# Nanobody variants against a Planctomycetales STAS domain

A glycine set within a helix is the most distinctive residue of this site on a STAS domain-containing protein from Planctomycetales. Having no side chain, it leaves part of the helix face open, with aliphatic residues nearby and charged ones at the margins. The binder is a 120-residue nanobody, numbered sequentially along its chain, as is the target. All structures are models, and each shift in binding is a computed prediction that no measurement has confirmed.

Target sequence: MSSADEQLKIYAVGKRTVLGFGGQEILGQTSVAEYRDHLLSLIEEHAAETVAFDLSGIAVIPSGMLGLLASLREHDVAVELFNLSDDIREVLAITRLDELLKVCDGPALAESDGEPSSGTDS

Starting nanobody: QVQLQESGGGLVQAGGSLRLSCAASGSISNILMMGWYRQAPGKQRELVAAIFENGFTFYANSVKGRFTISRDNAANTVYLQMNSLKPEDTAVYYCNVNRVLSANKVYSYWGQGTQVTVSS

The two are predicted to dock like this:
């Protein structure tokens, strides 16, 4: 049982796969390799072309995680980041990682042109 | 304080090769990433290649397969091997080092730049 499986929350799967941390801080004890293996498995399983990360409630991104997110671009996967704190946004701007990782406004889980839910799926 | 010394630029014919070096000295602990940027006249500075503390690398699409970034940790030096150079690679190349200081605080250090000119 991988602790990355417990830390990463899957909000949507498919060509656009949406993940998050459920508002929990990213634990430094979970290795980058565990996150990488889990992310690559999800990407392959669902033929993801975009991976979106909901960073609600995250104050600190470990430096190893920034490298991991950037490395996903080497697998022909676009990376989108949502709900960044001001501090994380500043780190991405200073490092210019916002040129590799698309910083997005709006909700991470935006249902594209699909049938609108009337709230019955809760 | 981090000091960066770039070398290896110059004039080369299309199809040729150059190897850029950037030696970092000073307070060089806690490096998040090291990389190379370039800026052609009238254009914005763009990322060419980066190498992260965990060994992951990134390359701009325009240089994939032609450029290789590498790092010598003992010498605190980052290299950019540039093969199959094209006139559109002509630019000033800047070394960049980003350090993590604390609590999502990162400081970015830049070299003075080295000119690369690729003639047809």
């Amino acid at each position: 049982m991988s602790s990355a499986d417990e830390q990463l929350k899957i909000y949507a799967v498919g060509k656009r796969t949406v993940l998050g941390f459920g508002g929990q801080e990213i634990l430094g004890q979970t290795s980058v390799a565990e996150y990488r293996d889990h992310l690559l498995s999800l990407i392959e399983e669902h033929a993801a072309e975009t991976v979106a990360f909901d960073l609600s409630g995250i104050a600190v991104i470990p430096s190893g995680m920034l490298g991991l997110l950037a490395s996903l671009r080497e697998h022909d996967v676009a990376v989108e980041l949502f709900n960044l704190s001001d501090d994380i946004r500043e780190v991405l701007a200073i490092t210019r990682l916002d040129e590799l990782l698309k910083v997005c406004d709006g909700p991470a889980l935006a249902e594209s042109d699909g049938e609108p839910s009337s709230g019955t799926d809760s | 304080q981090v000091q960066l010394q770039e070398s290896g630029g110059g004039l080369v014919q299309a199809g040729g090769s150059l190897r850029l070096s950037c030696a970092a000295s000073g307070s060089i602990s806690n490096i998040l990433m090291m990389g190379w940027y370039r800026q052609a006249p009238g254009k914005q500075r763009e990322l060419v290649a980066a190498i992260f503390e965990n060994g992951f690398t990134f390359y701009a699409n325009s240089v994939k397969g032609r450029f290789t970034i590498s790092r010598d940790n003992a010498a605190n030096t980052v290299y950019l091997q540039m093969n199959s150079l094209k006139p559109e690679d002509t630019a000033v190349y800047y070394c960049n080092v980003n350090r993590v200081l604390s609590a999502n605080k990162v400081y970015s250090y830049w070299g003075q730049g080295t000119q690369v000119t690729v003639s047809s």

In the starting design, which is the first lead, CDR2 lies over the target helix containing that glycine, Gly67. CDR3 meets target Val91, Ile94 and Thr95, while CDR1 touches Ser63 and Leu66. Each variant carries one change to the nanobody and is compared with the current lead.

## p.Phe52Asp

With p.Phe52Asp in CDR2, predicted binding is weaker. The phenylalanine rests against target Gly67, Ala70 and Leu97, whereas the aspartate variant cannot be placed reliably on the target. A carboxylate is probably a poor match for this nonpolar patch, which offers nothing to offset its charge. Phe52 stays.

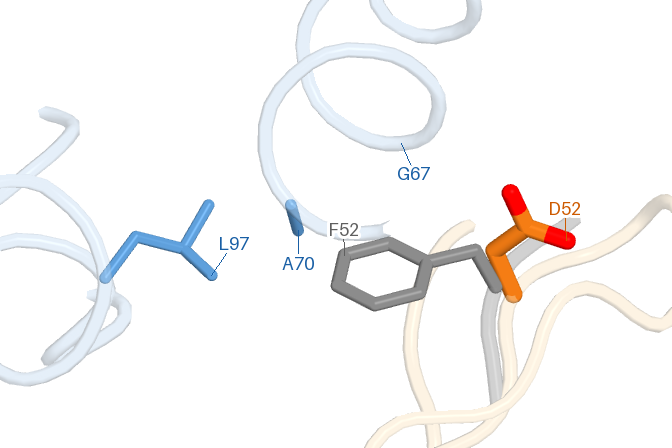
The p.Phe52Asp variant laid onto the earlier design's pose near Gly67, Ala70 and Leu97, with the old side chain gray, the new one orange and target residues blue. Dashes in these pictures mark polar contacts in a single prediction; a bond that most other predictions lack is treated as absent in the text.

## p.Leu32Phe

The CDR1 change p.Leu32Phe is computed to be favorable. Leucine touches target Ser63 and Leu66; phenylalanine keeps Ser63 and trades Leu66 for Thr95. The larger side chain may help by spanning two target helices. This variant becomes the current lead.

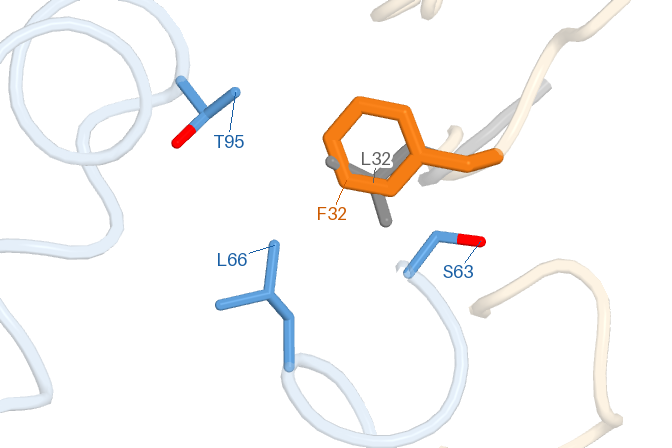
Close-up of p.Leu32Phe with target Ser63, Leu66 and Thr95.

## p.Phe56Thr

The variant carrying p.Phe56Thr in CDR2 is predicted to bind far more weakly. Phe56 lies across target Val32, Arg36, Gly67, Leu68 and Ser71, and with threonine no dependable binding arrangement emerges. A short, branched side chain presumably cannot fill the space over the glycine as a flat ring does. The change is discarded.

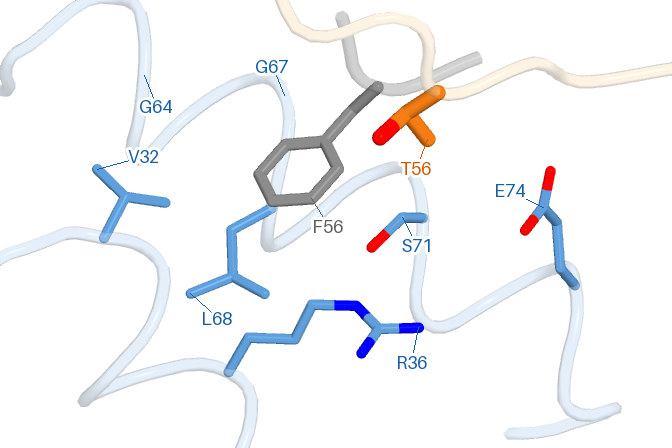
Close-up of p.Phe56Thr with target Val32, Arg36, Gly64, Gly67, Leu68, Ser71 and Glu74.

## p.Asn104Thr

Computed binding goes down sharply with p.Asn104Thr in CDR3. In the current lead, the asparagine hydrogen-bonds to the backbone of target Ala59 and touches Val60 and Asp87. The model of the threonine variant is too uncertain to interpret. One possibility is that the loop, at this stage, depends on a backbone bond that the shorter threonine cannot make. Asn104 is retained.

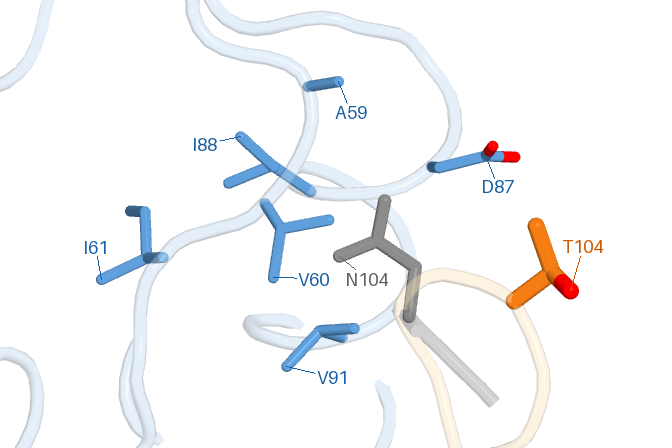
The p.Asn104Thr variant laid onto the earlier design's pose near target Ala59, Val60, Ile61, Asp87, Ile88 and Val91.

## p.Val100Phe

The CDR3 change p.Val100Phe is predicted to be beneficial. Valine makes no persistent contact with the target, but phenylalanine reaches Ser63, Leu66 and Val91, probably burying nonpolar surface that was underused. Nanobody Glu53 also gains a hydrogen bond to the backbone of target Gly64. The current lead now carries Phe32 and Phe100.

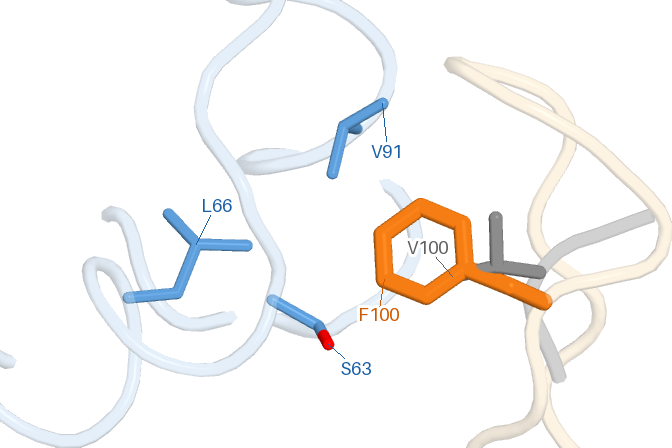
Close-up of p.Val100Phe with target Ser63, Leu66 and Val91.

## p.Phe32Asn

Predicted binding is stronger with p.Phe32Asn. In the current lead, Phe32 touches target Ser63, Leu66 and Thr95; asparagine contacts only Ser63, but forms a hydrogen bond with it. Neighboring nanobody residues cover the vacated surface, Phe52 reaching Leu66 and Phe100 reaching Thr95. Nanobody Asn104 also switches its hydrogen bond from the target's Ala59 backbone to Asp87.

With Phe100 present, a ring at position 32 may be redundant, so that a small polar residue serves better. Asn32 and Phe100 are carried forward.

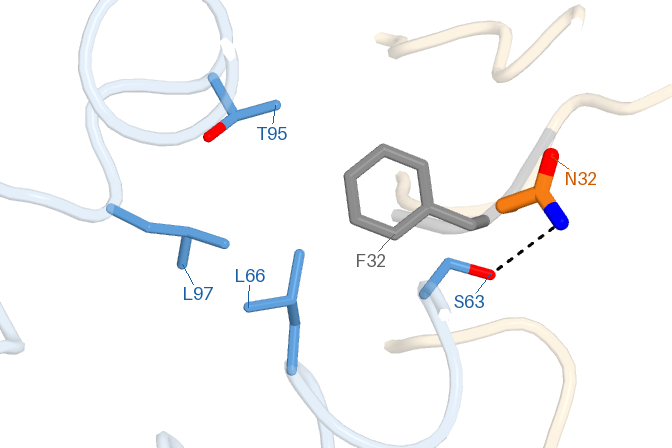
Close-up of p.Phe32Asn with target Ser63, Leu66, Thr95 and Leu97.

## p.Phe58Gln

In CDR2, p.Phe58Gln is computed to be strongly unfavorable. Phenylalanine sits against target Arg73 and Leu100. Glutamine keeps both contacts, touches Ala70, and hydrogen-bonds to Arg73 and the Ala70 backbone, while nanobody Met33 and Tyr37 gain contact with target Thr95.

However, nanobody Phe52 leaves Ala70, Asn98 leaves Thr95, and the Tyr59 backbone loses its bond to target Glu74. The new hydrogen bonds apparently do not repay the loss of the ring and these shifts. Phe58 remains.

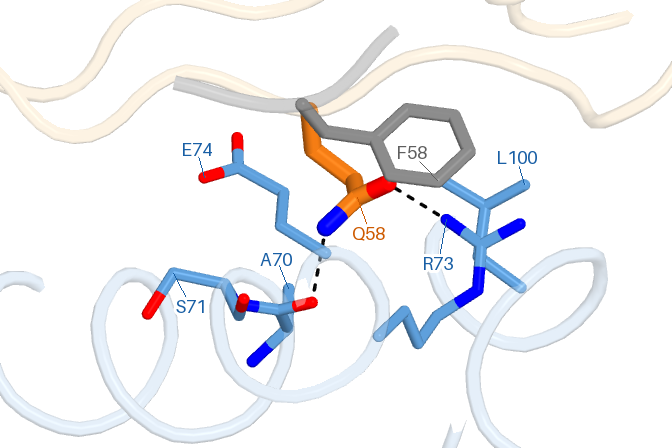
Close-up of p.Phe58Gln with target Ala70, Ser71, Arg73, Glu74 and Leu100.

## p.Phe58Asn

With the shorter amide of p.Phe58Asn, the nanobody is predicted to bind more weakly than the current lead. Asparagine also hydrogen-bonds to target Arg73 and the Ala70 backbone, and touches Ala70 and Leu100, but lacks the ring's packing against Arg73. Nanobody Phe52 again loses Ala70, and the bonds from nanobody Glu53 and Tyr59 to target Gly64 and Glu74, respectively, disappear. The contacts do not explain why the penalty is smaller than for glutamine. The lead is unchanged.

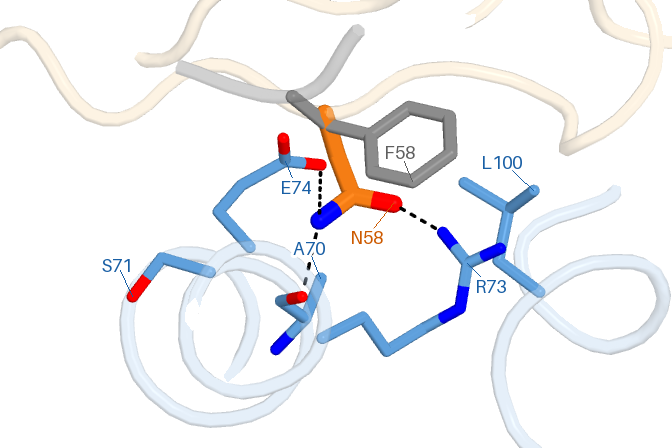
Close-up of p.Phe58Asn with target Ala70, Ser71, Arg73, Glu74 and Leu100.

## p.Ser108Thr

Adding a methyl group in CDR3 through p.Ser108Thr is predicted to be deleterious. Serine and threonine both touch target Ile94, so the contacts give no reason for the decline. Ser108 is kept.

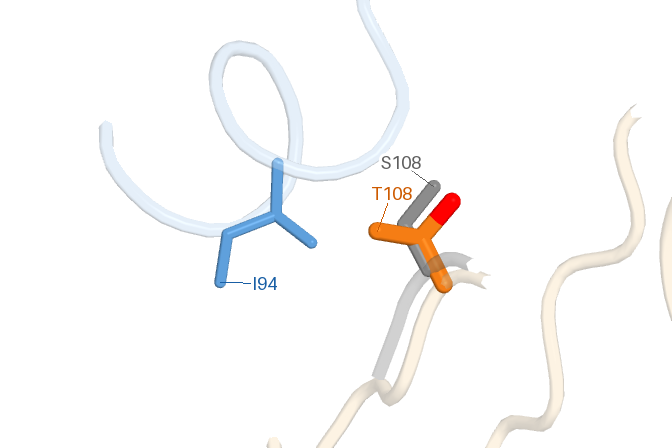
Close-up of p.Ser108Thr with target Ile94.

## p.Phe58Met

For p.Phe58Met, computed binding goes down. Methionine keeps target Leu100 and adds Ala70 and Leu97, but gives up Arg73, which now bonds to the backbone of nanobody Tyr59. Nanobody Phe52 loses both Ala70 and Leu97, so the methionine seems largely to take over surface that was already covered. Hydrophobicity alone does not appear to replace the ring, and the change is dropped.

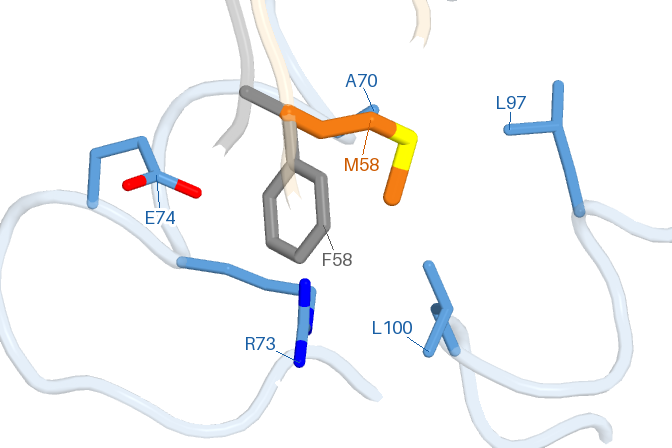
Close-up of p.Phe58Met with target Ala70, Arg73, Glu74, Leu97 and Leu100.

## p.Asn32Tyr

Predicted binding is much weaker with p.Asn32Tyr. Asparagine touches and hydrogen-bonds to target Ser63, whereas the tyrosine variant yields no trustworthy model of the complex. Phenylalanine was accommodated here, though less favorably than asparagine once Phe100 was present. The extra hydroxyl may therefore overfill an already crowded space. Asn32 stays.

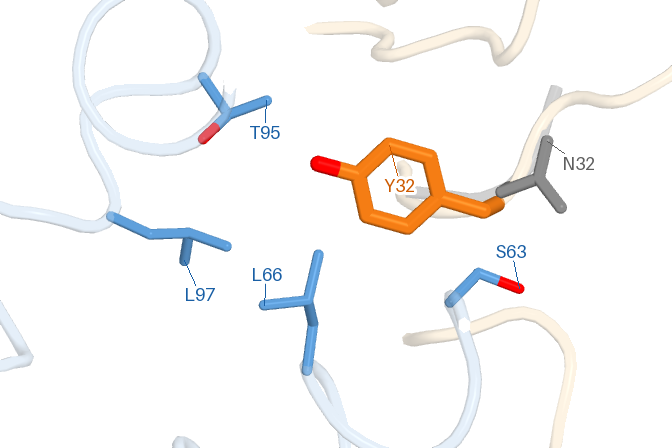
Close-up of p.Asn32Tyr with target Ser63, Leu66, Thr95 and Leu97.

## p.Asn104Thr with Asn32 and Phe100

Applied to the current lead, p.Asn104Thr is predicted to be neutral. Threonine preserves the contacts with target Val60 and Asp87 and loses the hydrogen bond to Asp87. The contrast with the earlier result may arise because Asn104 no longer bonds to the target's Ala59 backbone, or because Phe100 now helps hold CDR3 in place. With no gain, the lead keeps asparagine.

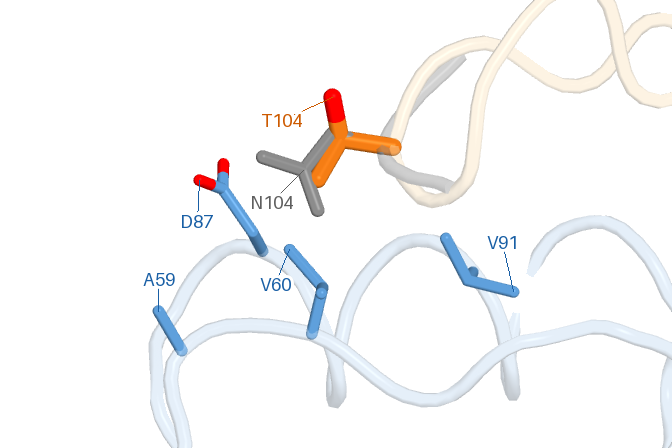
Close-up of p.Asn104Thr with target Ala59, Val60, Asp87 and Val91.

## p.Phe58Asp

Computed binding is about unchanged by p.Phe58Asp. Aspartate retains the ring's partners, target Arg73 and Leu100, adds Ala70, and forms a salt bridge with Arg73. As in every other replacement at this position, nanobody Phe52 loses Ala70. The bonds from nanobody Tyr59 and Asn104 to target Glu74 and Asp87, respectively, are also lost. The charge pair plausibly offsets these costs in a way that neutral amides and methionine cannot. Phe58 remains in the lead.

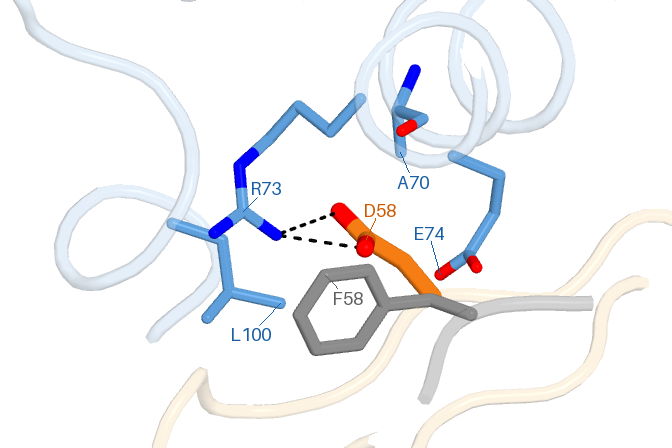
Close-up of p.Phe58Asp with target Ala70, Arg73, Glu74 and Leu100.

## p.Phe56Thr with Asn32 and Phe100

On this background, p.Phe56Thr is computed to be highly unfavorable. Threonine touches only target Gly67, giving up Val32, Arg36, Leu68 and Ser71. Nanobody Glu53 and Asn54 lose their bonds to the target's Gly64 backbone, and Phe58 comes away from target Arg73. The ring thus appears to seat much of CDR2, and it is retained.

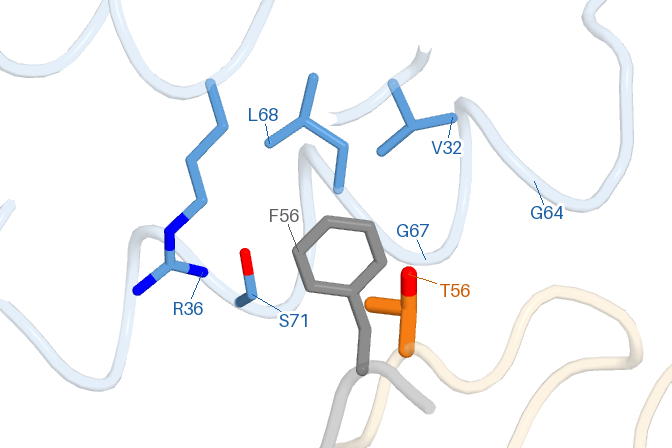
Close-up of p.Phe56Thr with target Val32, Arg36, Gly64, Gly67, Leu68 and Ser71.

## p.Tyr59Gln

The CDR2 change p.Tyr59Gln leaves predicted binding essentially level. Glutamine loses the tyrosine's packing against target Glu74 but keeps the hydrogen bond to it. That bond comes from the nanobody backbone, which probably explains the tolerance. The change is not adopted.

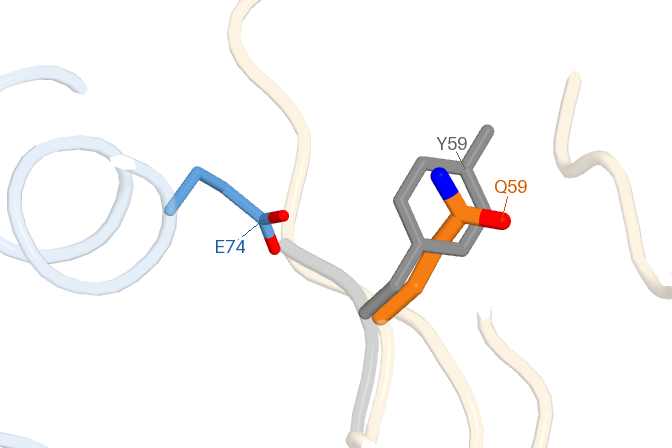
Close-up of p.Tyr59Gln with target Glu74.

## The final design

The best design overall differs from the start by p.Leu32Asn and p.Val100Phe. It is predicted to bind far more tightly than the starting nanobody, and its interface is modelled with confidence.

Final nanobody: QVQLQESGGGLVQAGGSLRLSCAASGSISNINMMGWYRQAPGKQRELVAAIFENGFTFYANSVKGRFTISRDNAANTVYLQMNSLKPEDTAVYYCNVNRFLSANKVYSYWGQGTQVTVSS

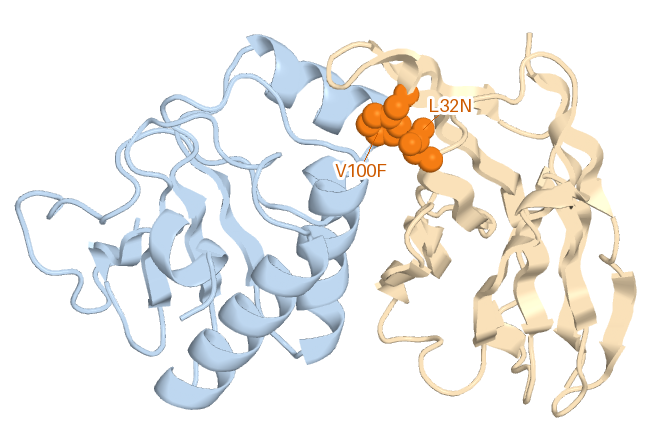
The whole final complex, with the target pale blue, the nanobody pale orange and the side chains that differ from the start as orange spheres.

## What this target wants from a binder

The predictions favor a core of aromatic side chains on the nanobody. Phe56 covers the surface around target Gly67 and Leu68, Phe52 spans Leu66, Gly67, Ala70 and Leu97, and Phe100 reaches Ser63, Leu66, Val91 and Thr95. Alongside Phe100, position 32 does best with a small polar residue, asparagine, bonded to target Ser63.

Toward the edge, nanobody position 58 is best served by phenylalanine against target Arg73 and Leu100, or about equally by aspartate paired with Arg73. Position 59 accepts glutamine, while position 104 accepts threonine only in the later background.

The predictions disfavor aspartate at 52, threonine at 56 or 108, tyrosine at 32, and neutral amides or methionine at 58. A new hydrogen bond or contact is not in itself a predicted gain, particularly when it disturbs the packing of neighboring residues.